User: The target is transcription and mRNA export factor ENY2-2.

Target sequence: MSKDSKMRATINQKLTEMGERERLKELLRAKLTECGWRDQLKAHCKDVIKEKGLEHVTVEDLVVEITPKGRVLVPDSVKKELLQRIRAFLAQHAT

Starting minibinder sequence: PPFDSPGILASIEAVLDERPLHEHKNLIRKTNDLIREVRRTFSGLSEEEQWEIVMKNIDKLPAKW

Computed backbone of the complex, before any changes:
């Protein structure tokens, strides 16, 4: 097993058993709400409906177009904050 | 790039994948439900009028977070 796989498993285990994973999810939710991520995604839904037409648009059309936007619209500052939080958590709980 | 360790990056990606994926799937579902409801409830209106009702109400969709 590679060194990176062992480190990944250790990180994931500590995040889960200490409840930090759930706190990170809530932090992400709060940050996405603050930056208007949901509003941007709704605007993209409107664009997809406009492109396909109300009578032709499908759930799969929305999934194909919206899912990549959900990831791209996450600000780099939010990703950096999550990284800093994980690093601090691991430093505090290293034995 | 600010992500130096593969283990840390994988943990961030897992958090980012779970929450955004769940939240936009919920938005997609509610959007589709809105479209179906408008077409059924306002079937007597033109497609243009139905479209405008859909567009106005997308902004009001609740999000489960």
């Amino acid at each position: 097993m590679s060194k990176d796989s062992k480190m990944r498993a250790t990180i994931n285990q500590k995040l889960t058993e200490m409840g930090e994973r759930e706190r990170l999810k809530e932090l992400l939710r709060a940050k996405l709400t603050e930056c208007g991520w949901r509003d941007q995604l709704k605007a993209h839904c409107k664009d997809v409906i406009k492109e396909k037409g109300l009578e032709h648009v499908t759930v799969e059309d929305l999934v194909v177009e919206i899912t990549p936007k959900g990831r791209v619209l996450v600000p780099d500052s939010v990703k950096k904050e999550l990284l800093q939080r994980i690093r601090a958590f691991l430093a505090q709980h290293a034995t | 790039p600010p992500f130096d360790s593969p283990g840390i990056l994988a943990s961030i990606e897992a958090v980012l994948d779970e929450r955004p994926l769940h939240e936009h799937k919920n938005l997609i579902r509610k959007t589709n439900d809105l479209i179906r409801e408008v077409r059924r409830t306002f079937s007597g209106l033109s497609e243009e009028e139905q479209w405008e009702i859909v567009m106005k109400n997308i902004d009001k969709l609740p999000a489960k977070w």

All structures and binding effects here are computed estimates, untested by experiment. After I8Q, how well does this binder bind?

Advisor: It is predicted to bind about as well as before, so the starting design stays. In the binder's first helix, I8 rests against target L83, whereas glutamine meets target M7. Binder R19 and P20 also lose contact with target L28 and W37, respectively. Position 8 seems to tolerate a polar side chain.

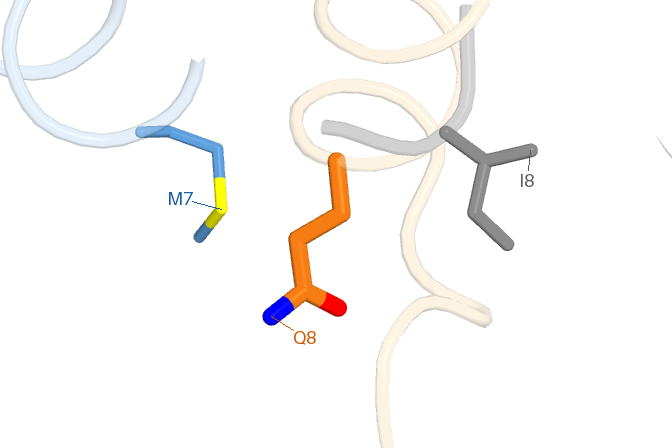
I8Q beside target M7, with the old binder laid onto the new pose, the old side chain gray, the new one orange and target residues blue. In every panel, a dashed line is a polar contact in that particular model; the description keeps to bonds found in a majority of the models.

User: Could R39N boost binding to the target?

Advisor: No, it is predicted to reduce binding. R39, late in the first helix, lies against target L54 and E55, and the mutant cannot be placed reliably on the target. Asparagine may lack the reach and positive charge that suit a spot beside a glutamate.

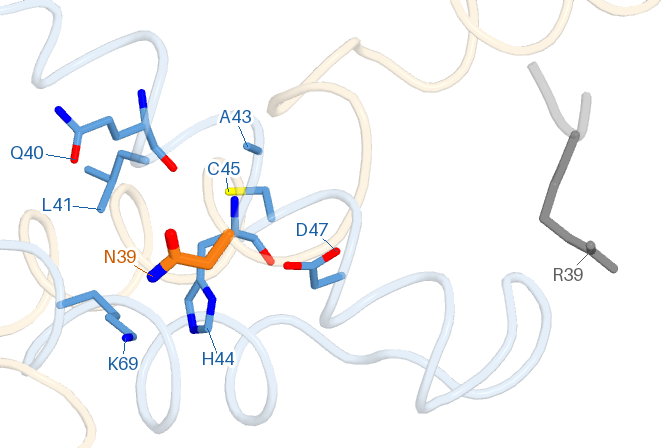
R39N laid onto the earlier design's pose, with target residues including L41, H44 and C45.

User: Does L16D do anything to binding at all?

Advisor: Yes, it is predicted to weaken it. L16, in the first helix, nestles among target L28, K79 and L82. With aspartate, no dependable bound arrangement emerges, plausibly because burying a charge between leucines is costly even with a lysine nearby.

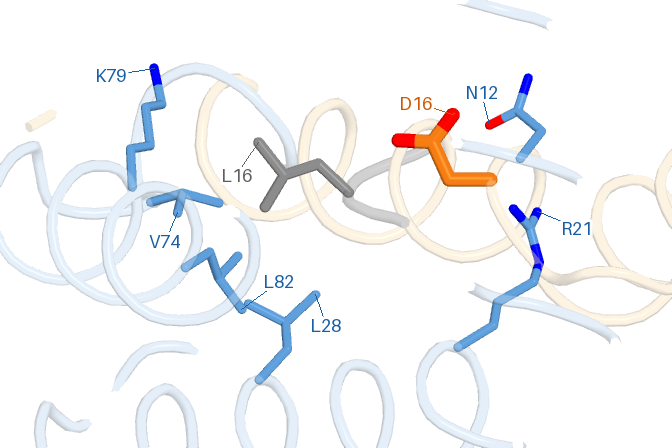
L16D overlaid on the earlier design's pose, near target L28, K79 and L82.

User: Does L16F make this a weaker binder?

Advisor: Yes, it is expected to be weaker. Phenylalanine keeps the hydrophobic character of the leucine facing target L28, K79 and L82, yet its binding position is uncertain too. Together with L16D, this suggests that the site cares about size and shape as well as hydrophobicity.

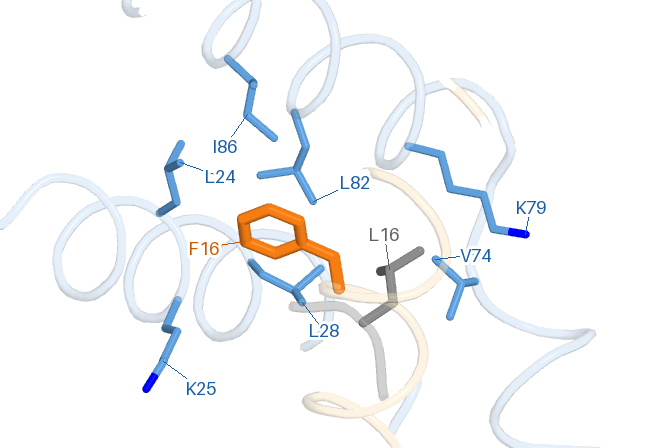
L16F among target residues including L24, L28, K79 and L82.

User: Assess whether the R19Y mutant is likely to gain or lose affinity.

Advisor: Likely neither; predicted affinity holds, and the mutation is not kept. R19, in the first helix, lies along target K25 and L28, while tyrosine retains only L28. Its ring may stand in for the nonpolar part of arginine without adding anything useful.

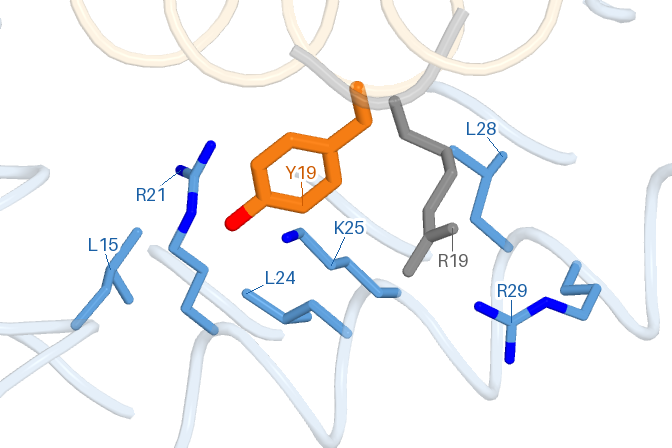
R19Y with target residues including R21, K25 and L28.

User: What's R39V likely to do to binding?

Advisor: It is expected to diminish it. Arginine's contacts with target L54 and E55 give way to a complex too uncertain to interpret. Valine could in principle suit a neighboring leucine, so a small hydrophobic group appears insufficient here.

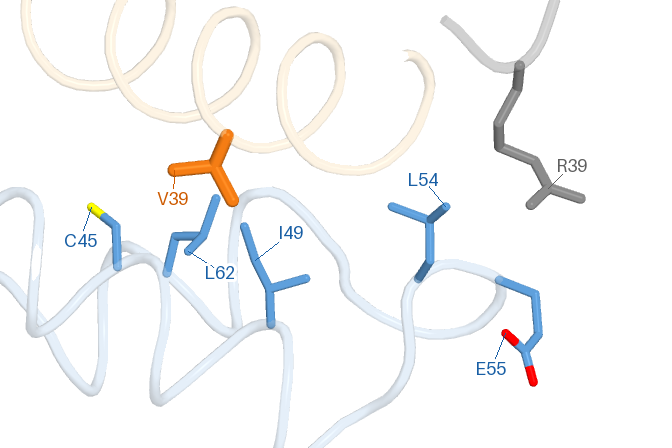
R39V placed on the earlier design's pose, near target I49, L54 and E55.

User: After R39T, how well does the binder bind?

Advisor: It is predicted to bind less well than before. Again there is no trustworthy pose to show what replaces the contacts with target L54 and E55. Asparagine, valine and threonine are all shorter than arginine and uncharged, so length, charge or both may matter.

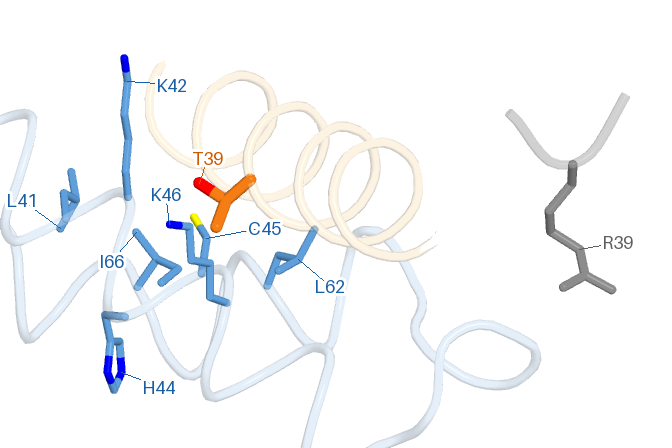
R39T laid onto the earlier design's pose, with target residues including K42, C45 and L62.

User: Could E18K boost affinity for the target?

Advisor: No, the computed affinity falls. E18, in the first helix, forms salt bridges with target R21 and K25, while the lysine mutant has no well-defined placement. Reversing the charge presumably turns attraction to this basic patch into repulsion.

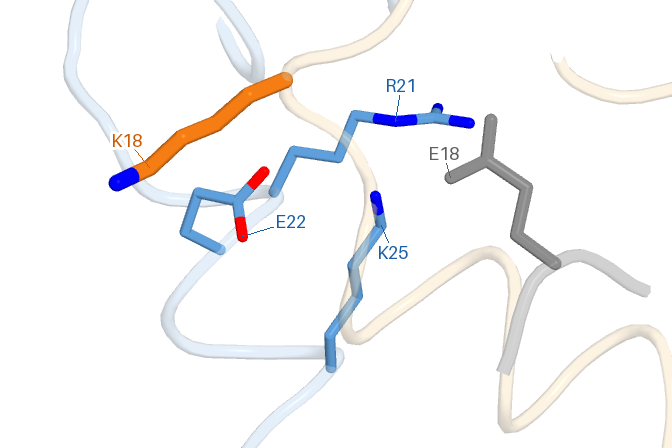
E18K overlaid on the earlier design's pose, beside target R21, E22 and K25.

User: Does L61P affect binding at all?

Advisor: Yes, it is expected to weaken it. L61, in the binder's C-terminal loop, makes a backbone hydrogen bond to target K42, and the mutant's docking is unresolved. Proline restricts the backbone and lacks an amide hydrogen, so it may disturb the geometry behind that bond.

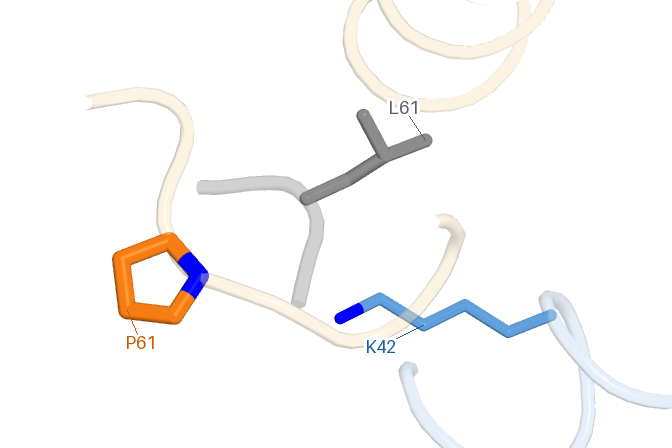
L61P placed on the earlier design's pose, next to target K42.

User: Does P20I/W65D make this a weaker binder?

Advisor: No, it is predicted to be a much stronger one, and it replaces the start as the best design so far. In the first helix, P20 touches target W37, whereas isoleucine reaches target L28, V74 and K79. At the binder's tail, W65 lies against target R29, W37 and R38, whereas aspartate forms salt bridges with target K25 and R29.

Elsewhere, binder E23 gains a salt bridge to target R29 and binder F3 meets target A94, although binder D17 loses its bridge to target R71 and binder R19 approaches the like-charged target R21. Replacing a helical proline with a hydrophobic residue and offering an acid to a basic patch could both help, but neither can be credited alone.

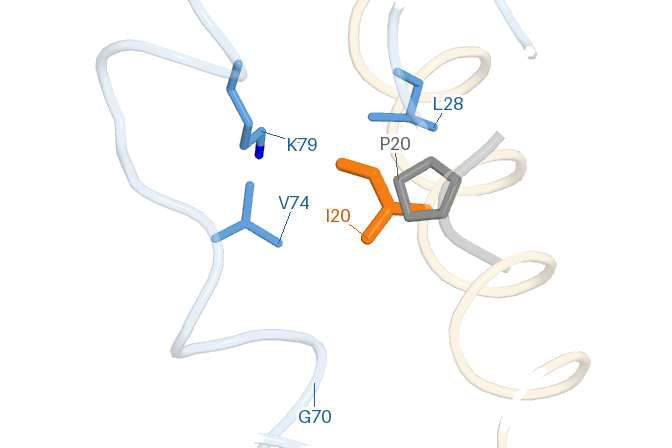
P20I with target L28, G70, V74 and K79, the old binder laid onto the new pose.

User: Assess whether adding W51L is likely to gain or lose affinity.

Advisor: It is predicted to gain affinity, and W51L joins P20I/W65D in the best design so far. W51, in the second helix, leans on target K50, while leucine only grazes target I49 and L54. Farther away, binder I8 trades target M7 for L90, and binder I12 trades target I86 for L82. The local contacts do not explain the gain; removing a bulky ring may let the binder settle differently.

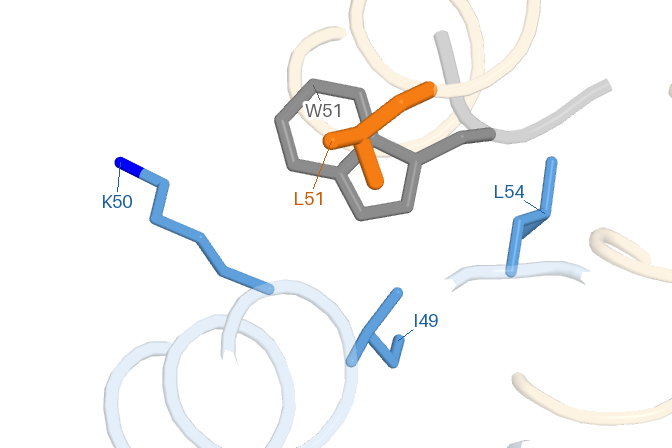
W51L near target I49, K50 and L54.

User: What's I20V/I58Y likely to do to binding?

Advisor: The pair is expected to diminish it. In the best design so far, binder I20 now sits against target W37, G70 and R71, and the shorter valine loses R71. In the second helix, tyrosine keeps I58's contacts with target K42 and K46 and adds C45. Either looser packing at position 20 or crowding at 58 could be responsible.

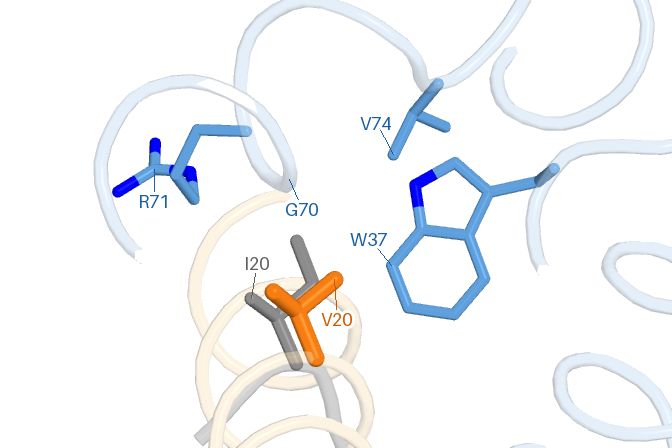
I20V with target W37, G70, R71 and V74.

User: After L27D, how well does the binder bind?

Advisor: It is predicted to bind far less well than before. L27, midway along the first helix, fits against target L41, K42 and C45. Aspartate instead forms a salt bridge with target R38, and binder T31 loses contact with target L62. The new charge pair apparently cannot repay the loss of hydrophobic packing in the middle of the interface.

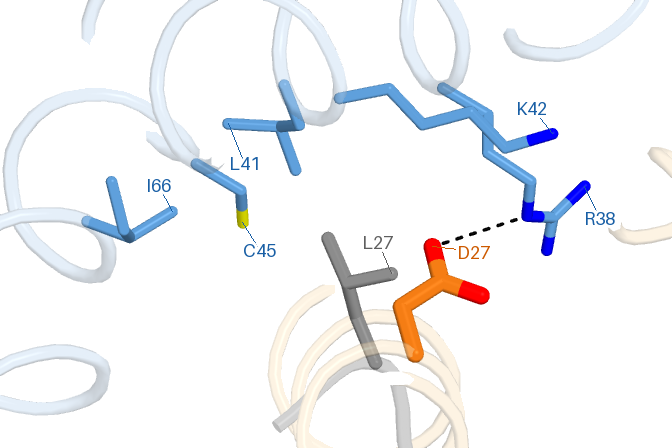
L27D among target R38, L41, K42, C45 and I66.

User: Could I12V/H24P boost binding?

Advisor: No, predicted binding stays about level, and the pair is not carried forward. Both positions are in the first helix. Valine preserves I12's contacts with target L82 and L83. H24 rests on target W37, I66 and T67, while proline only skims target W37, L41, I66 and G70. Binder L61 gains a backbone hydrogen bond to target R38, but the contacts do not clearly explain why a mid-helix proline is tolerated.

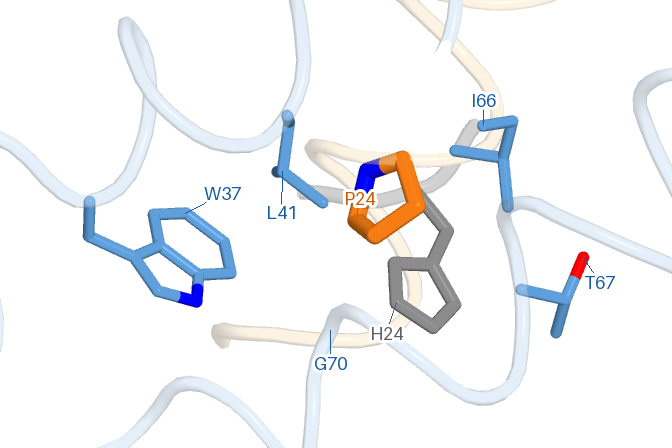
H24P with target W37, L41, I66, T67 and G70.

User: Does R19M do anything to binding?

Advisor: Yes, it is predicted to strengthen it, so R19M is added to the best design so far. Here R19 runs along target K25, L28 and R29 and hydrogen-bonds to the backbone of K25. Methionine shifts to target R21 and L24. Contacts near the binder's N-terminus also rearrange, with binder F3 meeting target A94 and binder L9 meeting target R87.

A flexible, uncharged chain may suit this mix of leucines and basic residues. Tyrosine also removes the charge yet appears neutral in the starting design, so shape or the surrounding mutations probably matter too.

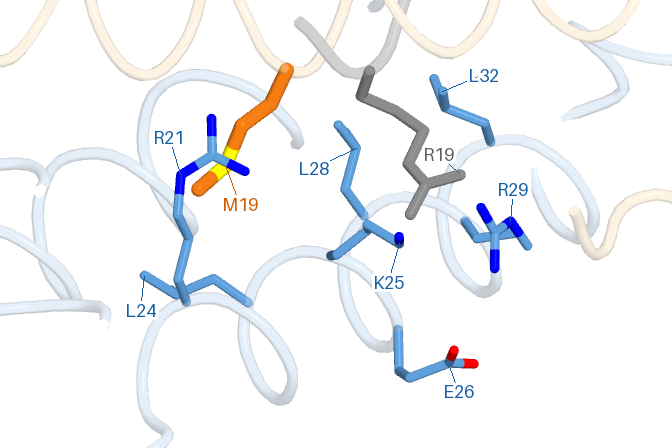
R19M among target residues including R21, L24, K25 and L28.

User: Does P1N/N32M make this a weaker binder?

Advisor: No, predicted binding is essentially unchanged, and neither mutation is kept. P1, at the binder's tip, has no lasting contact, and asparagine just brushes target A94. In the first helix, N32 touches target V59, while methionine also reaches target T58 and L62. The broader contact brings no evident benefit in this pair.

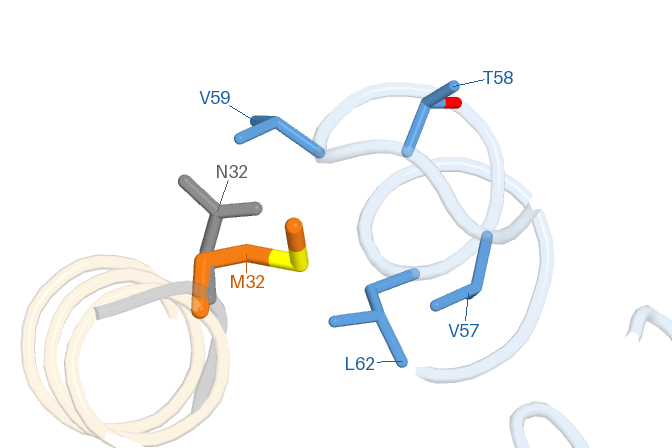
N32M beside target V57, T58, V59 and L62.

User: Assess whether the V15W mutant is likely to gain or lose affinity.

Advisor: It is expected to lose affinity. V15, in the first helix, tucks against target R8, I11 and N12. Tryptophan hydrogen-bonds to target N12 and touches target L15, but leaves R8 and I11. Binder A14 and M19 lose contact with target R8 and R21, respectively. The large ring may displace this stretch of helix, outweighing gains such as a salt bridge from binder D4 to target R87.

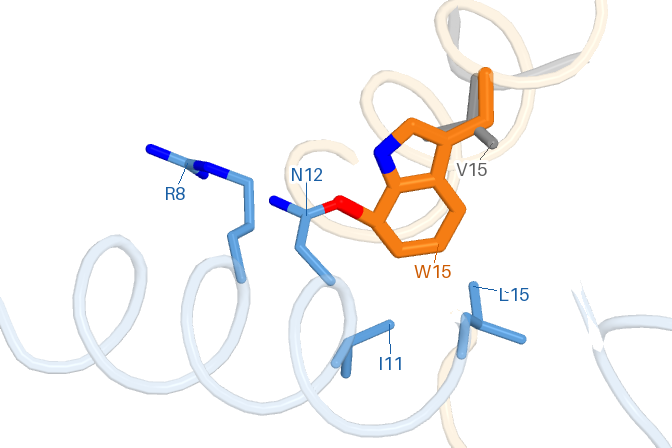
V15W with target R8, I11, N12 and L15.

User: What's P1N alone likely to do to binding?

Advisor: No real change is predicted, so proline stays. Asparagine again makes glancing contact with target A94 where proline has no regular partner, and binder F3 picks up target I11. This suggests that N32M is also roughly neutral, rather than masked by P1N.

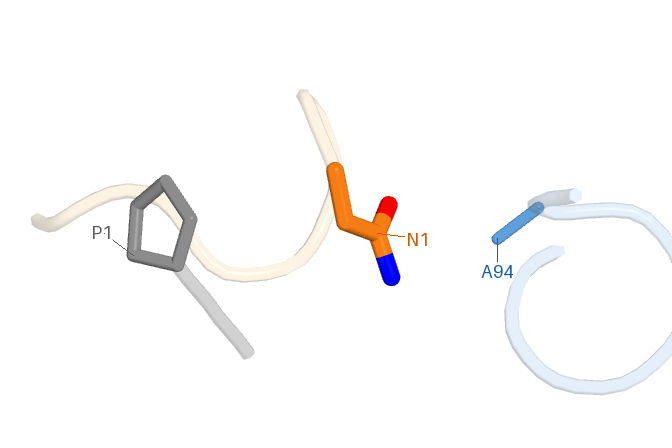
P1N near target A94, the old binder laid onto the new pose.

User: After L9K/A63D, how well does the binder bind?

Advisor: It is expected to bind less well than before. L9, in the first helix, lies against target R87, which lysine hardly reaches. In the C-terminal loop, A63 contacts target R29 and R38, with a backbone hydrogen bond to R29. Aspartate gives up R29 for a hydrogen bond to target T33 and a salt bridge with target R38. Charge repulsion at position 9 or the lost backbone bond could account for the decline, but their effects cannot be separated.

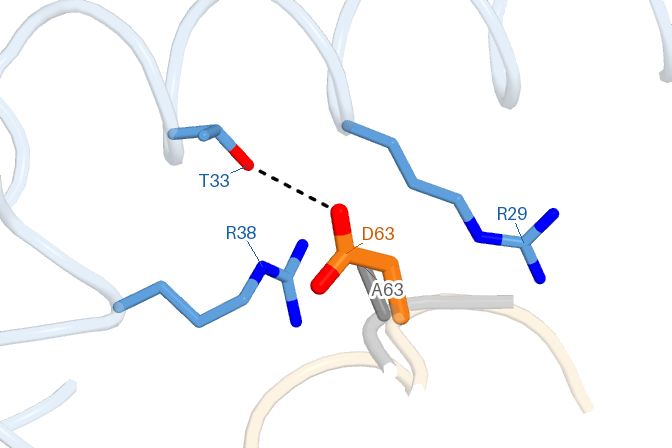
A63D beside target R29, T33 and R38.

User: Which design ranks best overall, and what does this target want from a binder?

Advisor: The best is R19M/P20I/W51L/W65D, predicted to bind far better than the start, with a well-defined modeled interface.

Its sequence: PPFDSPGILASIEAVLDEMILHEHKNLIRKTNDLIREVRRTFSGLSEEEQLEIVMKNIDKLPAKD

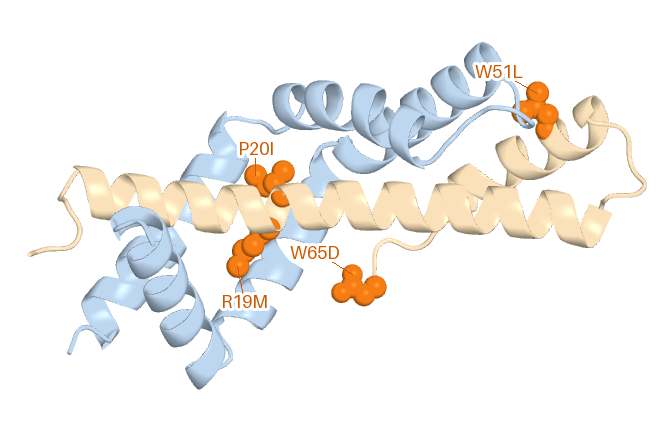
The whole final complex, with the target pale blue, the binder pale orange and side chains that differ from the start as orange spheres.

The predictions favor a long first helix with a largely aliphatic binding face. Binder L27 sits against target L41, K42 and C45, binder L16 against target K79, L82 and L83, and binder V15 against target R8, I11 and N12. Binder M19 and I20 extend that face toward target L24, L28 and V74. Binder I28 and I35 also meet hydrophobic target residues, though no mutant tests them.

Around that face, the predictions favor acids near the target's basic residues, as with binder E23 and D65 at target R29, although D65 and I20 are supported only as a pair. They also favor glutamate over lysine at binder position 18, a long arginine at 39, leucine over tryptophan at 51, and a loop that keeps its backbone hydrogen bonds to target K42 and R29.

In the binder, they disfavor aspartate at 16 or 27, bulky aromatics at 15 or 16, short neutral residues at 39 and proline at 61. Positions 1, 8 and 32 appear more forgiving of the substitutions tried.